Mutating a nanobody against ribosomal protein L7ae

The starting design is a 116-residue nanobody modelled against a largely helical face of the 50S ribosomal protein L7ae from Bacillota. All structures and outcomes here are computed from models of the interface, and none is measured.

Target sequence: MTSREQIGNLLGLACRARKTVCGDFAAVSHLKKRTVPMLFLARDGGDDNVEKYRRLAERKSIRVIDIFTKEELGRAVGKTQNVVVLLTDAGFARAIEKAMRAMDKGGN

Starting nanobody: QLQLVESGGGLVQAGGSLRLSCTASGSTAYMGWFRQGPGKEREFVAVINVSDGDTYYVDSVKGRFTISRDNAKNTLYLQMNSLKSEDTAVYYCAAMASGGLYQLYWGKGTRVTVSS

Predicted structure:
Amino acid sequence: MTSREQIGNLLGLACRARKTVCGDFAAVSHLKKRTVPMLFLARDGGDDNVEKYRRLAERKSIRVIDIFTKEELGRAVGKTQNVVVLLTDAGFARAIEKAMRAMDKGGN
Amino acid sequence: QLQLVESGGGLVQAGGSLRLSCTASGSTAYMGWFRQGPGKEREFVAVINVSDGDTYYVDSVKGRFTISRDNAKNTLYLQMNSLKSEDTAVYYCAAMASGGLYQLYWGKGTRVTVSS
């Protein structure tokens, strides 16, 4: 199993564990009230949406994962498409960061 | 289609211990446990990465529950110690199949009742 597949599966598990916030309206509302350890952003989202969340994540020092398309993010969270997913759990975030580091070093 | 078969549930006194088992019919990427208590939503309990053995737990069970796997038997375990009445739930084995991106499979569940 590749590191990319591991990351997607961890996101899907986090969704089933109710540790995600999906969709533009819900994500903006959540971030007005509190931060999150990690944010997933579709690499093929619209330029305006992508830039909005990148700036927001930068201001809040939120780790951004942008290796998935909106179709792939949607599938992970049980929708046809999704541009943004907030990950609200530090444990899942640490597991995903470990898989990201392995992928960056030419891991699985 | 990946099949998951759980066992080990039962009635146990508070402070007691119980071990749950789950056998998978095929190759898995992640395996874990969820639970649903009376009148509550299903909640995550613990998960293990099959390839490297990394584990993580919901805060309410840390230090009391241990997830582990026997590679030779393709069997997942949940050792539950220092059980509390709030651990009463149906416990579900869950798995992500290898090569089946984003596909989560569920067992039928095993009931754990913790009594005083």

Residues are numbered sequentially along each chain, not by an antibody convention. The binder's Tyr30 and Met96 lie against the target helix that carries Asn9 and Leu13, with its Leu101, Tyr102 and Leu104 along the same helix. Binder Phe34 and Phe44 cover target Ala17 and its surroundings, while binder Tyr56 reaches target Phe92. Salt bridges join binder Glu41 to target Arg18, and binder Asp52 and Asp54 to target Lys98. Every mutation is made in the binder, and each trial is compared with the parent, the best design up to that point.

Trial 1 changes Tyr30 to Leu and Ser51 to Ala. The tyrosine rests on target Met1, Gln6, Asn9, Leu10 and Leu13, and the serine grazes Gln6. Predicted binding is unchanged, so the parent stays. Leu30 keeps only Asn9 and Leu10, and Ala51 has no lasting contact. Elsewhere, binder Val47 meets target Leu13 and binder Arg42 gains a backbone hydrogen bond to target Arg18, which may offset the smaller side chain.

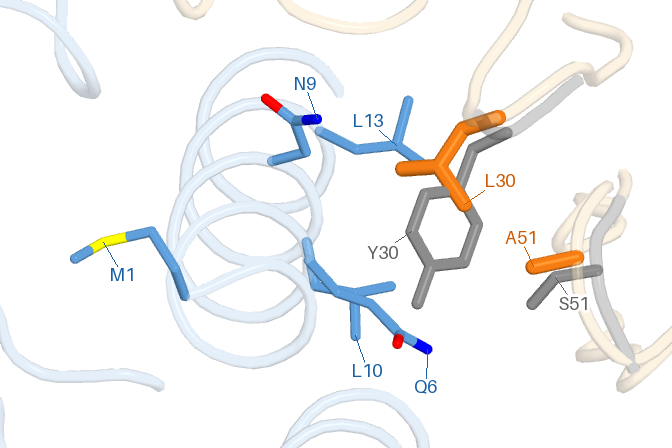
Tyr30 to Leu and Ser51 to Ala near target Met1, Gln6, Asn9, Leu10 and Leu13, with old side chains gray, new ones orange and target residues blue. Here and below, any dashes link polar atoms that lie close in one sampled model; a bond that most other predictions lack is treated as absent in the text.

Trial 2 changes Asp52, a salt-bridge partner of target Lys98, to Glu. The variant underperforms in silico and cannot be placed reliably on the target. Since the charge is the same, the extra length or flexibility of glutamate is the likely difficulty.

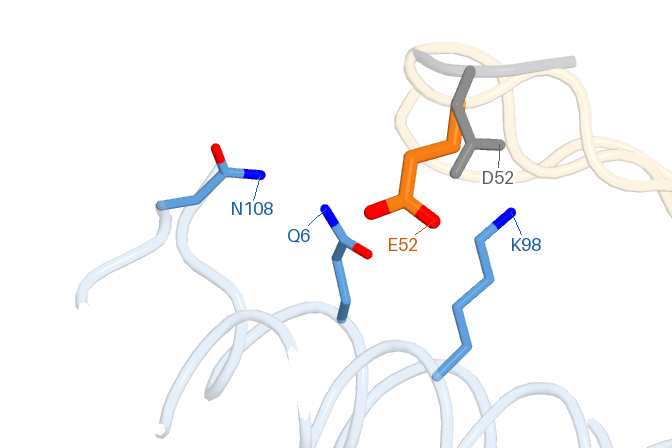
Asp52 to Glu, laid onto the parent's pose, with target Gln6, Lys98 and Asn108.

Trial 3 combines Ala29 to Leu, Tyr30 to Trp, Tyr56 to Phe and Leu101 to Tyr. Ala29 touches target Met1, and Tyr30 covers the patch from Met1 to Leu13. Tyr56 lies on target Leu10, Gly91, Phe92 and Ala95, and Leu101 on target Glu5. Predicted binding is reduced, and no dependable pose emerges. Three of the side chains grow, so crowding is plausible, though no single mutation can be blamed.

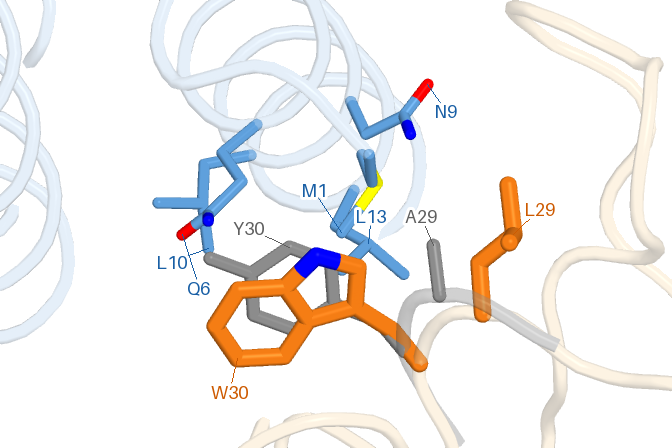
Tyr30 to Trp and Ala29 to Leu beside target Met1, Gln6, Asn9, Leu10 and Leu13.

Trial 4 changes Ala29 to Val, Tyr30 to Phe, Met31 to Leu and Gln103 to Ile. The first two sit on the target's N-terminal patch, while the others have no regular partner. The calculation has no preference between variant and parent, and the parent is kept. Phe30 retains the tyrosine's contacts except Leu10, and Val29 and Ile103 only brush the target. Binder Tyr56 gains a hydrogen bond to target Gln6, and binder Asp59 a salt bridge to target Arg94. Contacts with target Arg16, Ala17 and Arg18 are lost, so the gains and losses may cancel.

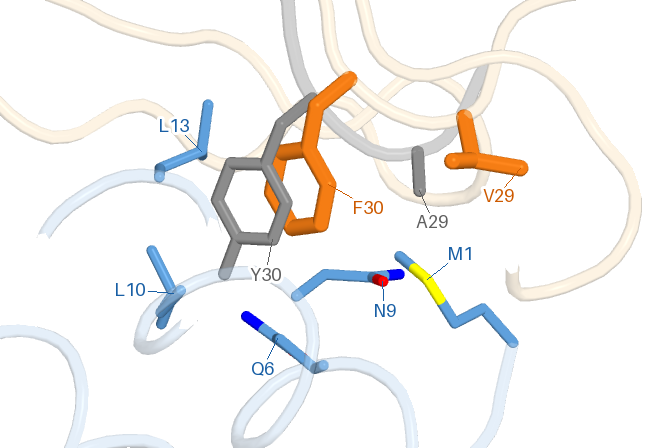
Tyr30 to Phe and Ala29 to Val with target Met1, Gln6, Asn9, Leu10 and Leu13.

Trial 5 changes Ala29 to Asn and Leu101 to Met, at positions touching target Met1 and Glu5 respectively. The pair outperforms the parent in silico, and both mutations are carried forward. Asn29 stays on Met1, Met101 settles against target Gly8, and binder Tyr30 adds a hydrogen bond to target Gln6. Glycine leaves an open spot on a helix surface that a flexible methionine could fill, but either mutation may account for the gain.

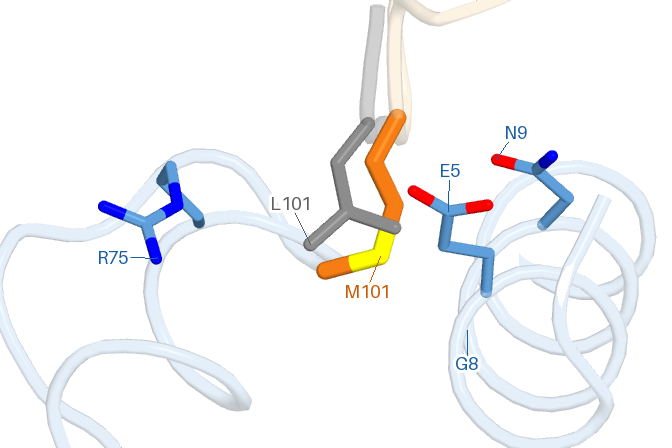
Leu101 to Met among target Glu5, Gly8, Asn9 and Arg75.

Trial 6 changes Tyr102 to Gly. The tyrosine lies across target Gly8, Gly12, Arg75 and Ala76 and makes a backbone hydrogen bond to Asn9. Predicted binding stays about level, and the mutation is not kept. Gly102 merely skims Asn9, and binder Tyr56 loses a contact with target Asp89. The contacts do not explain why removing so much costs so little.

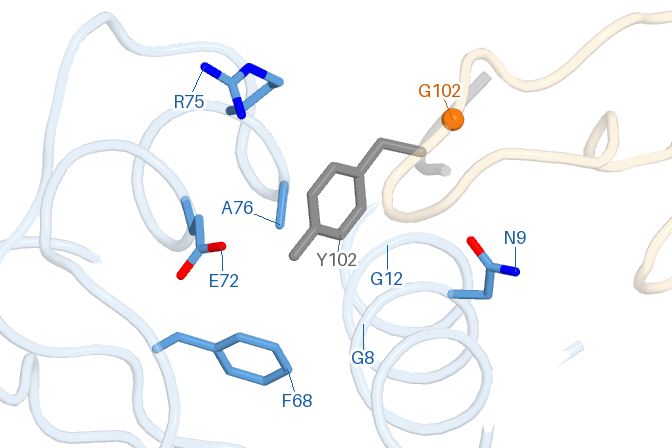
Tyr102 to Gly with target Gly8, Asn9, Gly12, Arg75 and Ala76.

Trial 7 changes Tyr30 to Asp, replacing the ring that covers target Leu10, Leu13 and their neighbors and hydrogen-bonds to Gln6. This variant is expected to be a much weaker binder, and its placement is uncertain. A short carboxylate would probably shed water beside the two leucines with little to compensate.

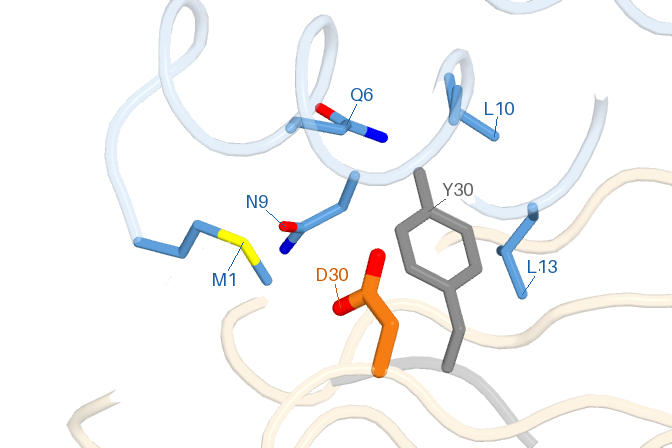
Tyr30 to Asp facing target Met1, Gln6, Asn9, Leu10 and Leu13.

Trial 8 changes Tyr30 to Arg on the same patch. The calculation strongly disfavors it, again without a trustworthy pose. With both signs of charge faring badly, and leucine and phenylalanine tolerated in earlier combinations, the site appears to want an uncharged, hydrophobic side chain.

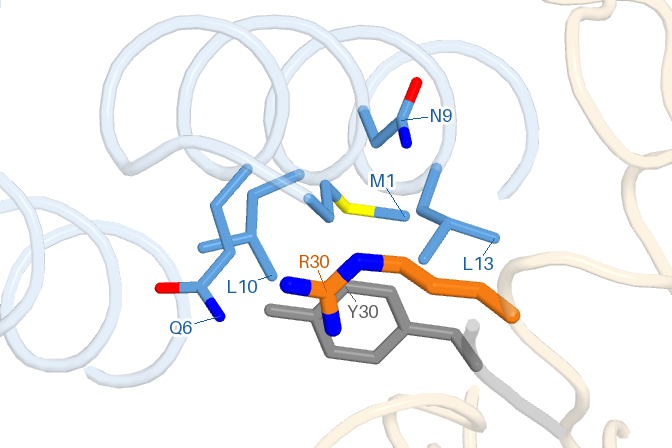
Tyr30 to Arg facing target Met1, Gln6, Asn9, Leu10 and Leu13.

Trial 9 changes Asn29, which leans on target Met1, to Leu. Predicted binding is greatly reduced. There is no reliable structure to inspect, but leucine's bulky, branched end may fit poorly where alanine and asparagine are accommodated.

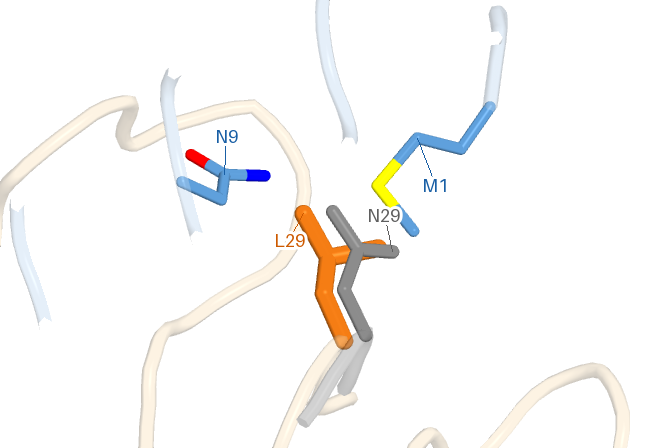
Asn29 to Leu near target Met1 and Asn9.

Trial 10 changes Asn29 to Val and Asn49 to Thr. Asn29 contacts target Met1, while Asn49 lightly touches Met1 and Gln6. The variant underperforms in silico. Val29 still meets Met1, Thr49 grazes Gln6, and binder Phe34 and Val47 gain contact with target Leu13. These contacts offer no clear cause, although swapping an amide for a beta-branched side chain could alter the backbone at either site.

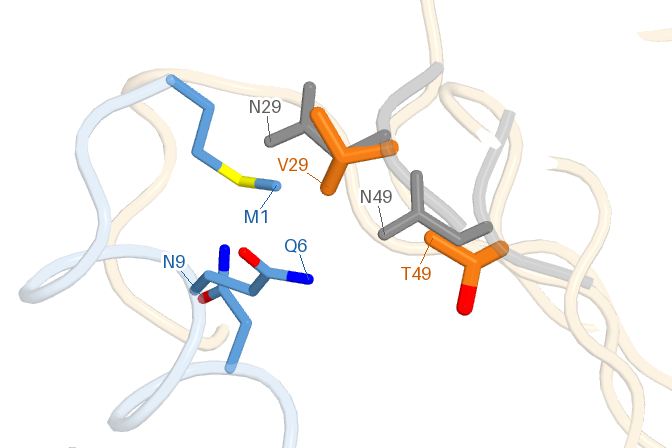
Asn29 to Val and Asn49 to Thr with target Met1, Gln6 and Asn9.

Trial 11 changes Tyr102 to Pro, at the position spanning target Gly8, Gly12, Arg75 and Ala76 and bonded through the backbone to Asn9. The result is heavily disfavored by the calculation, with no well-defined pose. Glycine gave up both the ring and that hydrogen bond without a clear penalty, so the likelier cause is the restriction proline imposes on the backbone here.

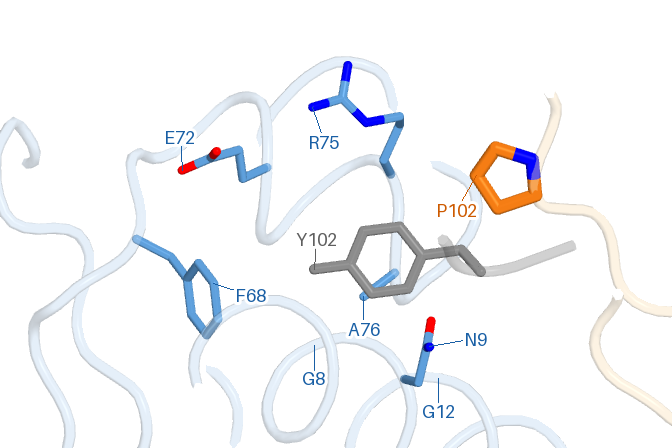
Tyr102 to Pro, overlaid on the parent's pose, with target Gly8, Asn9, Gly12, Arg75 and Ala76.

Trial 12 combines Tyr30 to Phe, Asn49 to Arg, Met96 to Asp and Leu104 to Met. Tyr30 covers the target's N-terminal patch, with Asn49 at its edge. Met96 sits on target Asn9, Gly12 and Leu13, and Leu104 on target Arg16. Predicted binding falls sharply, and the complex cannot be modelled with confidence. Placing the charge of Asp96 against target Leu13 is a reasonable suspect, but the trial does not isolate it.

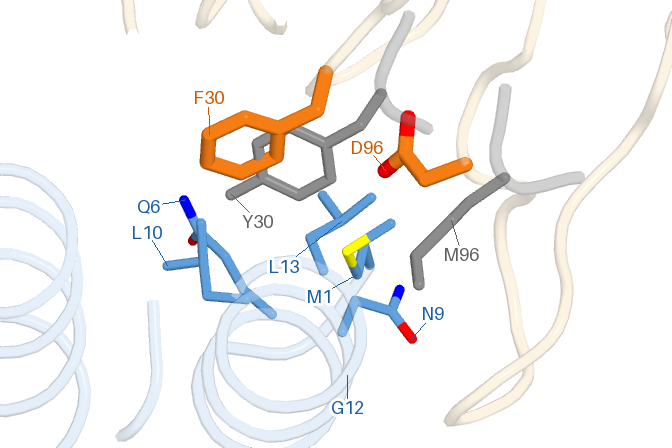
Tyr30 to Phe and Met96 to Asp around target Asn9, Leu10, Gly12 and Leu13.

Trial 13 changes Tyr30 to Phe, Gly100 to Pro, Met101 to Phe and Tyr102 to Gly. In the parent, Tyr30 hydrogen-bonds to target Gln6, Gly100 brushes target Asn9, Met101 touches target Gly8, and Tyr102 extends to target Arg75 and Ala76. Predicted binding is improved, and all four mutations enter the parent.

Phe101 now reaches target Gly8, Phe68, Glu72, Arg75 and Ala76, taking over much of the surface that Tyr102 covered. Pro100 rests on target Glu5, and Gly102 makes the backbone hydrogen bond to target Asn9. Phe30 stays on the leucines, while binder Asn49 now supplies a hydrogen bond to target Gln6. An aromatic ring may fit between the target's helices better from position 101, with proline and glycine shaping the loop around it, but the gain belongs to the whole set.

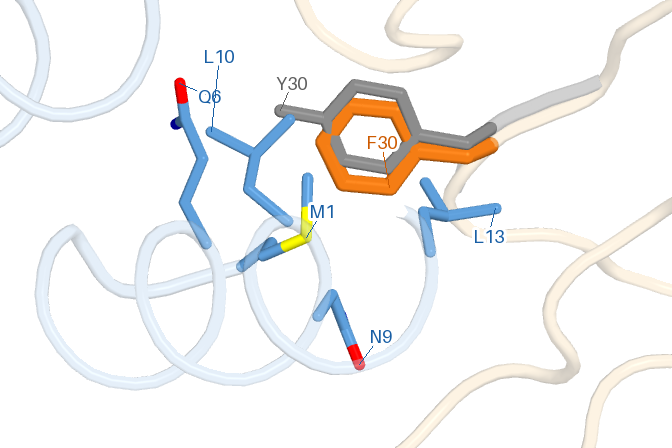
Tyr30 to Phe against target Met1, Gln6, Asn9, Leu10 and Leu13.

Trial 14 changes Ser98, which has no consistent contact with the target, to Pro. The calculation favors it, and it becomes the parent. Pro98 itself hardly reaches target Glu5, but binder Gly99 and Pro100 gain backbone hydrogen bonds to target Asn9. The proline probably acts indirectly, holding the loop in a shape that presents its backbone to the helix.

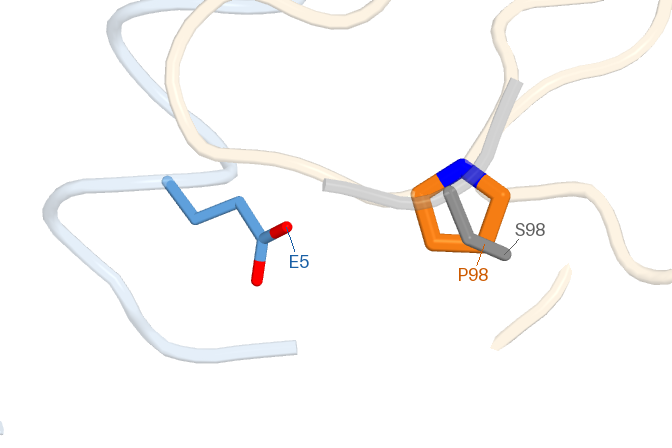
Ser98 to Pro near target Glu5.

Trial 15 changes Phe30 to Asn, Ser51 to Thr, Gly99 to Leu and Pro100 to His. Phe30 covers the leucine patch and Ser51 skims target Met1. Gly99 has backbone hydrogen bonds to target Glu5 and Asn9, and Pro100 also bonds to Asn9. A far weaker binder is predicted, with no settled pose. Losing the hydrophobic ring, disturbing the glycine and proline loop, or both could be responsible.

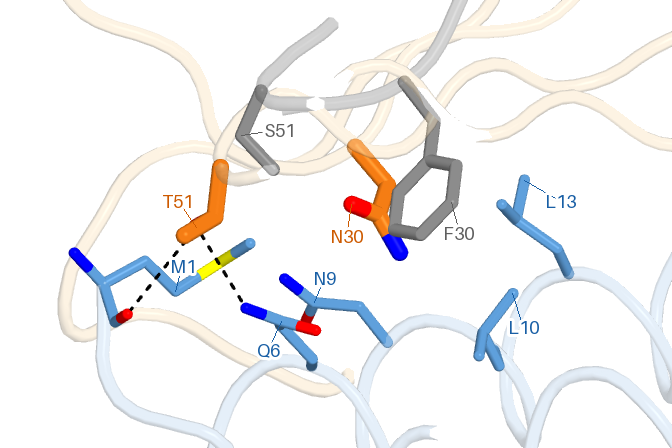
Phe30 to Asn and Ser51 to Thr with target Met1, Gln6, Asn9, Leu10 and Leu13.

Trial 16 combines Asn49 to Ile, Ser51 to Met, Asp52 to Thr and Tyr56 to Phe. Asn49 hydrogen-bonds to target Gln6. In this parent, Ser51 and Asp52 only graze target Met1 and Gln6 respectively, and Tyr56 has no stable contact. The variant underperforms in silico by a wide margin. Ile49 touches Gln6 without bonding, Met51 remains marginal, Thr52 has no regular partner, and Phe56 meets target Ala95. The parent's hydrogen bonds from binder Asn29 to target Glu5 and Asn9 vanish, as does the one from binder Gly99 to Glu5. Added nonpolar contact apparently fails to replace this polar network.

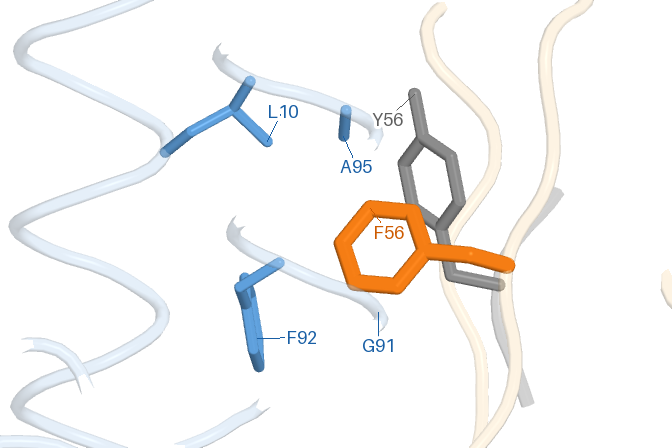
Tyr56 to Phe beside target Leu10, Gly91, Phe92 and Ala95.

Trial 17 changes Asn49 to Ile, Asp52 to Trp, Met96 to Ser and Pro100 to Arg. The first two adjoin target Gln6, Met96 lies on target Asn9 and Leu13, and Pro100 bonds to Asn9 through its backbone. Predicted binding is much reduced. Ile49 reaches target Leu10, and Trp52 hydrogen-bonds to Gln6 and touches target Ala102. However, Ser96 loses Leu13, Arg100 scarcely meets Asn9, and binder Asn29 again loses its hydrogen bonds. The losses along the central helix seem to outweigh the new contacts.

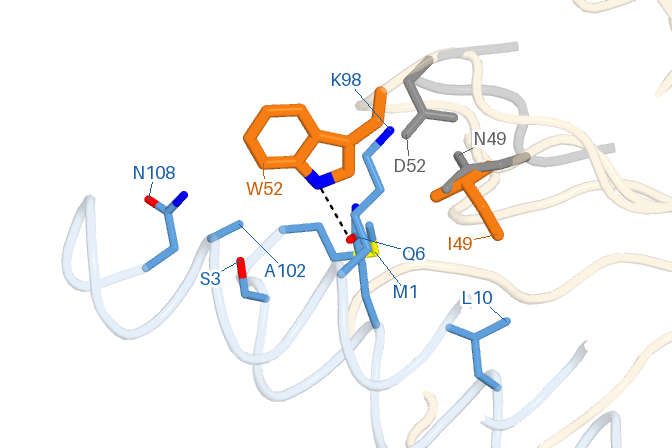
Asp52 to Trp and Asn49 to Ile with target Gln6, Leu10, Lys98 and Ala102.

Trial 18 changes Asn29 to Ser and Ser51 to Gly. Asn29 rests on target Met1 and hydrogen-bonds to Glu5 and Asn9, whereas Ser51 only brushes Met1. The variant is expected to be a weaker binder. Ser29 keeps Met1 but lacks the hydrogen bonds, and Gly51 makes no lasting contact. The backbone bonds also rearrange: binder Gly99 lets go of Glu5, and Phe101 and Gly102 replace Pro100 at Asn9. Serine may be too short to stand in for the amide, though Gly51 could contribute.

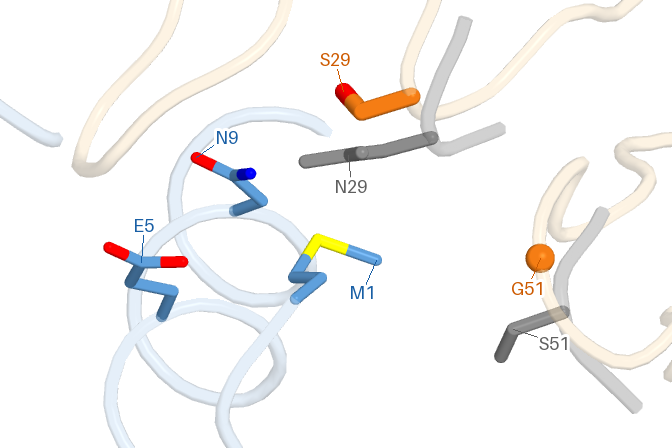
Asn29 to Ser and Ser51 to Gly near target Met1, Glu5 and Asn9.

Trial 19 changes Asn29 to Ala, Phe30 to Tyr, Pro100 to Gly and Gly102 to Tyr, restoring the starting residue at each. Asn29 bonds to target Glu5 and Asn9, Phe30 covers the leucine patch, Pro100 bonds to Asn9, and Gly102 just grazes it. The calculation strongly disfavors the combination. Ala29 keeps only target Met1, Tyr30 stays on the patch, and Tyr102 regains target Gly8, Arg75 and Ala76. Meanwhile, binder positions 99 and 100 lose their backbone hydrogen bonds and Phe101 loses Gly8. The neighboring rings may compete for one surface, in a loop loosened by the loss of a proline.

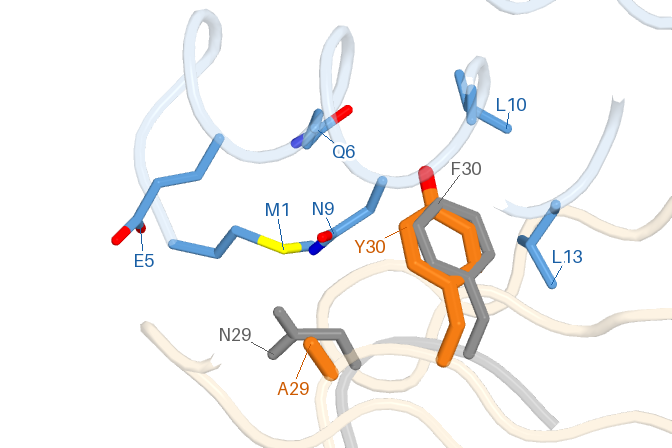
Phe30 to Tyr and Asn29 to Ala with target Met1, Glu5, Gln6, Asn9, Leu10 and Leu13.

The best design overall is the one from trial 14. Relative to the start, it carries Ala29 to Asn, Tyr30 to Phe, Ser98 to Pro, Gly100 to Pro, Leu101 to Phe and Tyr102 to Gly. It is expected to be a much stronger binder than the starting design, and its interface is modelled with confidence.

Final nanobody: QLQLVESGGGLVQAGGSLRLSCTASGSTNFMGWFRQGPGKEREFVAVINVSDGDTYYVDSVKGRFTISRDNAKNTLYLQMNSLKSEDTAVYYCAAMAPGPFGQLYWGKGTRVTVSS

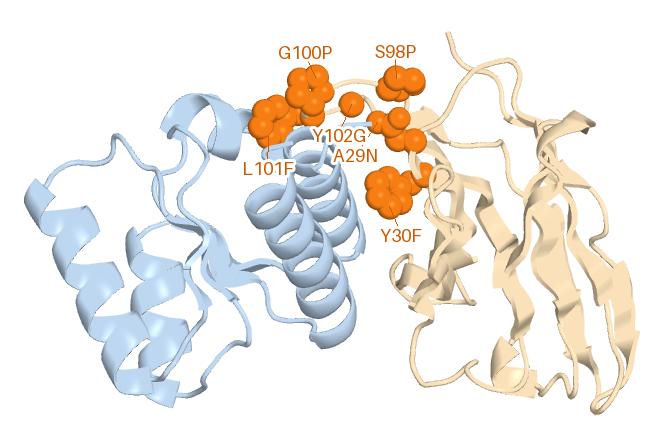
The whole final complex, with the target pale blue, the binder pale orange and the side chains that differ from the start as orange spheres.

Against this target, the predictions favor hydrophobic cover of the N-terminal helix together with hydrogen bonds to its polar side chains. Binder position 30 suits an uncharged, hydrophobic residue such as phenylalanine over target Leu10 and Leu13, with binder Met96 alongside. The favored loop places an aromatic ring at position 101 between target Gly8 and the surface running from Phe68 to Ala76, followed by glycine at 102. Binder Pro98, Gly99 and Pro100 appear to turn the backbone toward target Glu5 and Asn9, and Pro98 is the only improvement shown by a mutation on its own. Asparagines at binder positions 29 and 49 complete the hydrogen bonding to target Glu5, Asn9 and Gln6.

Around this core, the favored design keeps Phe34, Phe44 and Leu104 on the target's Arg16, Ala17 and Phe92 region, along with salt bridges from Glu41 to target Arg18 and from Asp54 to target Lys98, although none of these is tested alone. The predictions argue against a charge at binder position 30, leucine at 29, glutamate at 52 and proline at 102. They also disfavor combinations that add contact elsewhere while giving up the hydrogen bonds to target Glu5 and Asn9.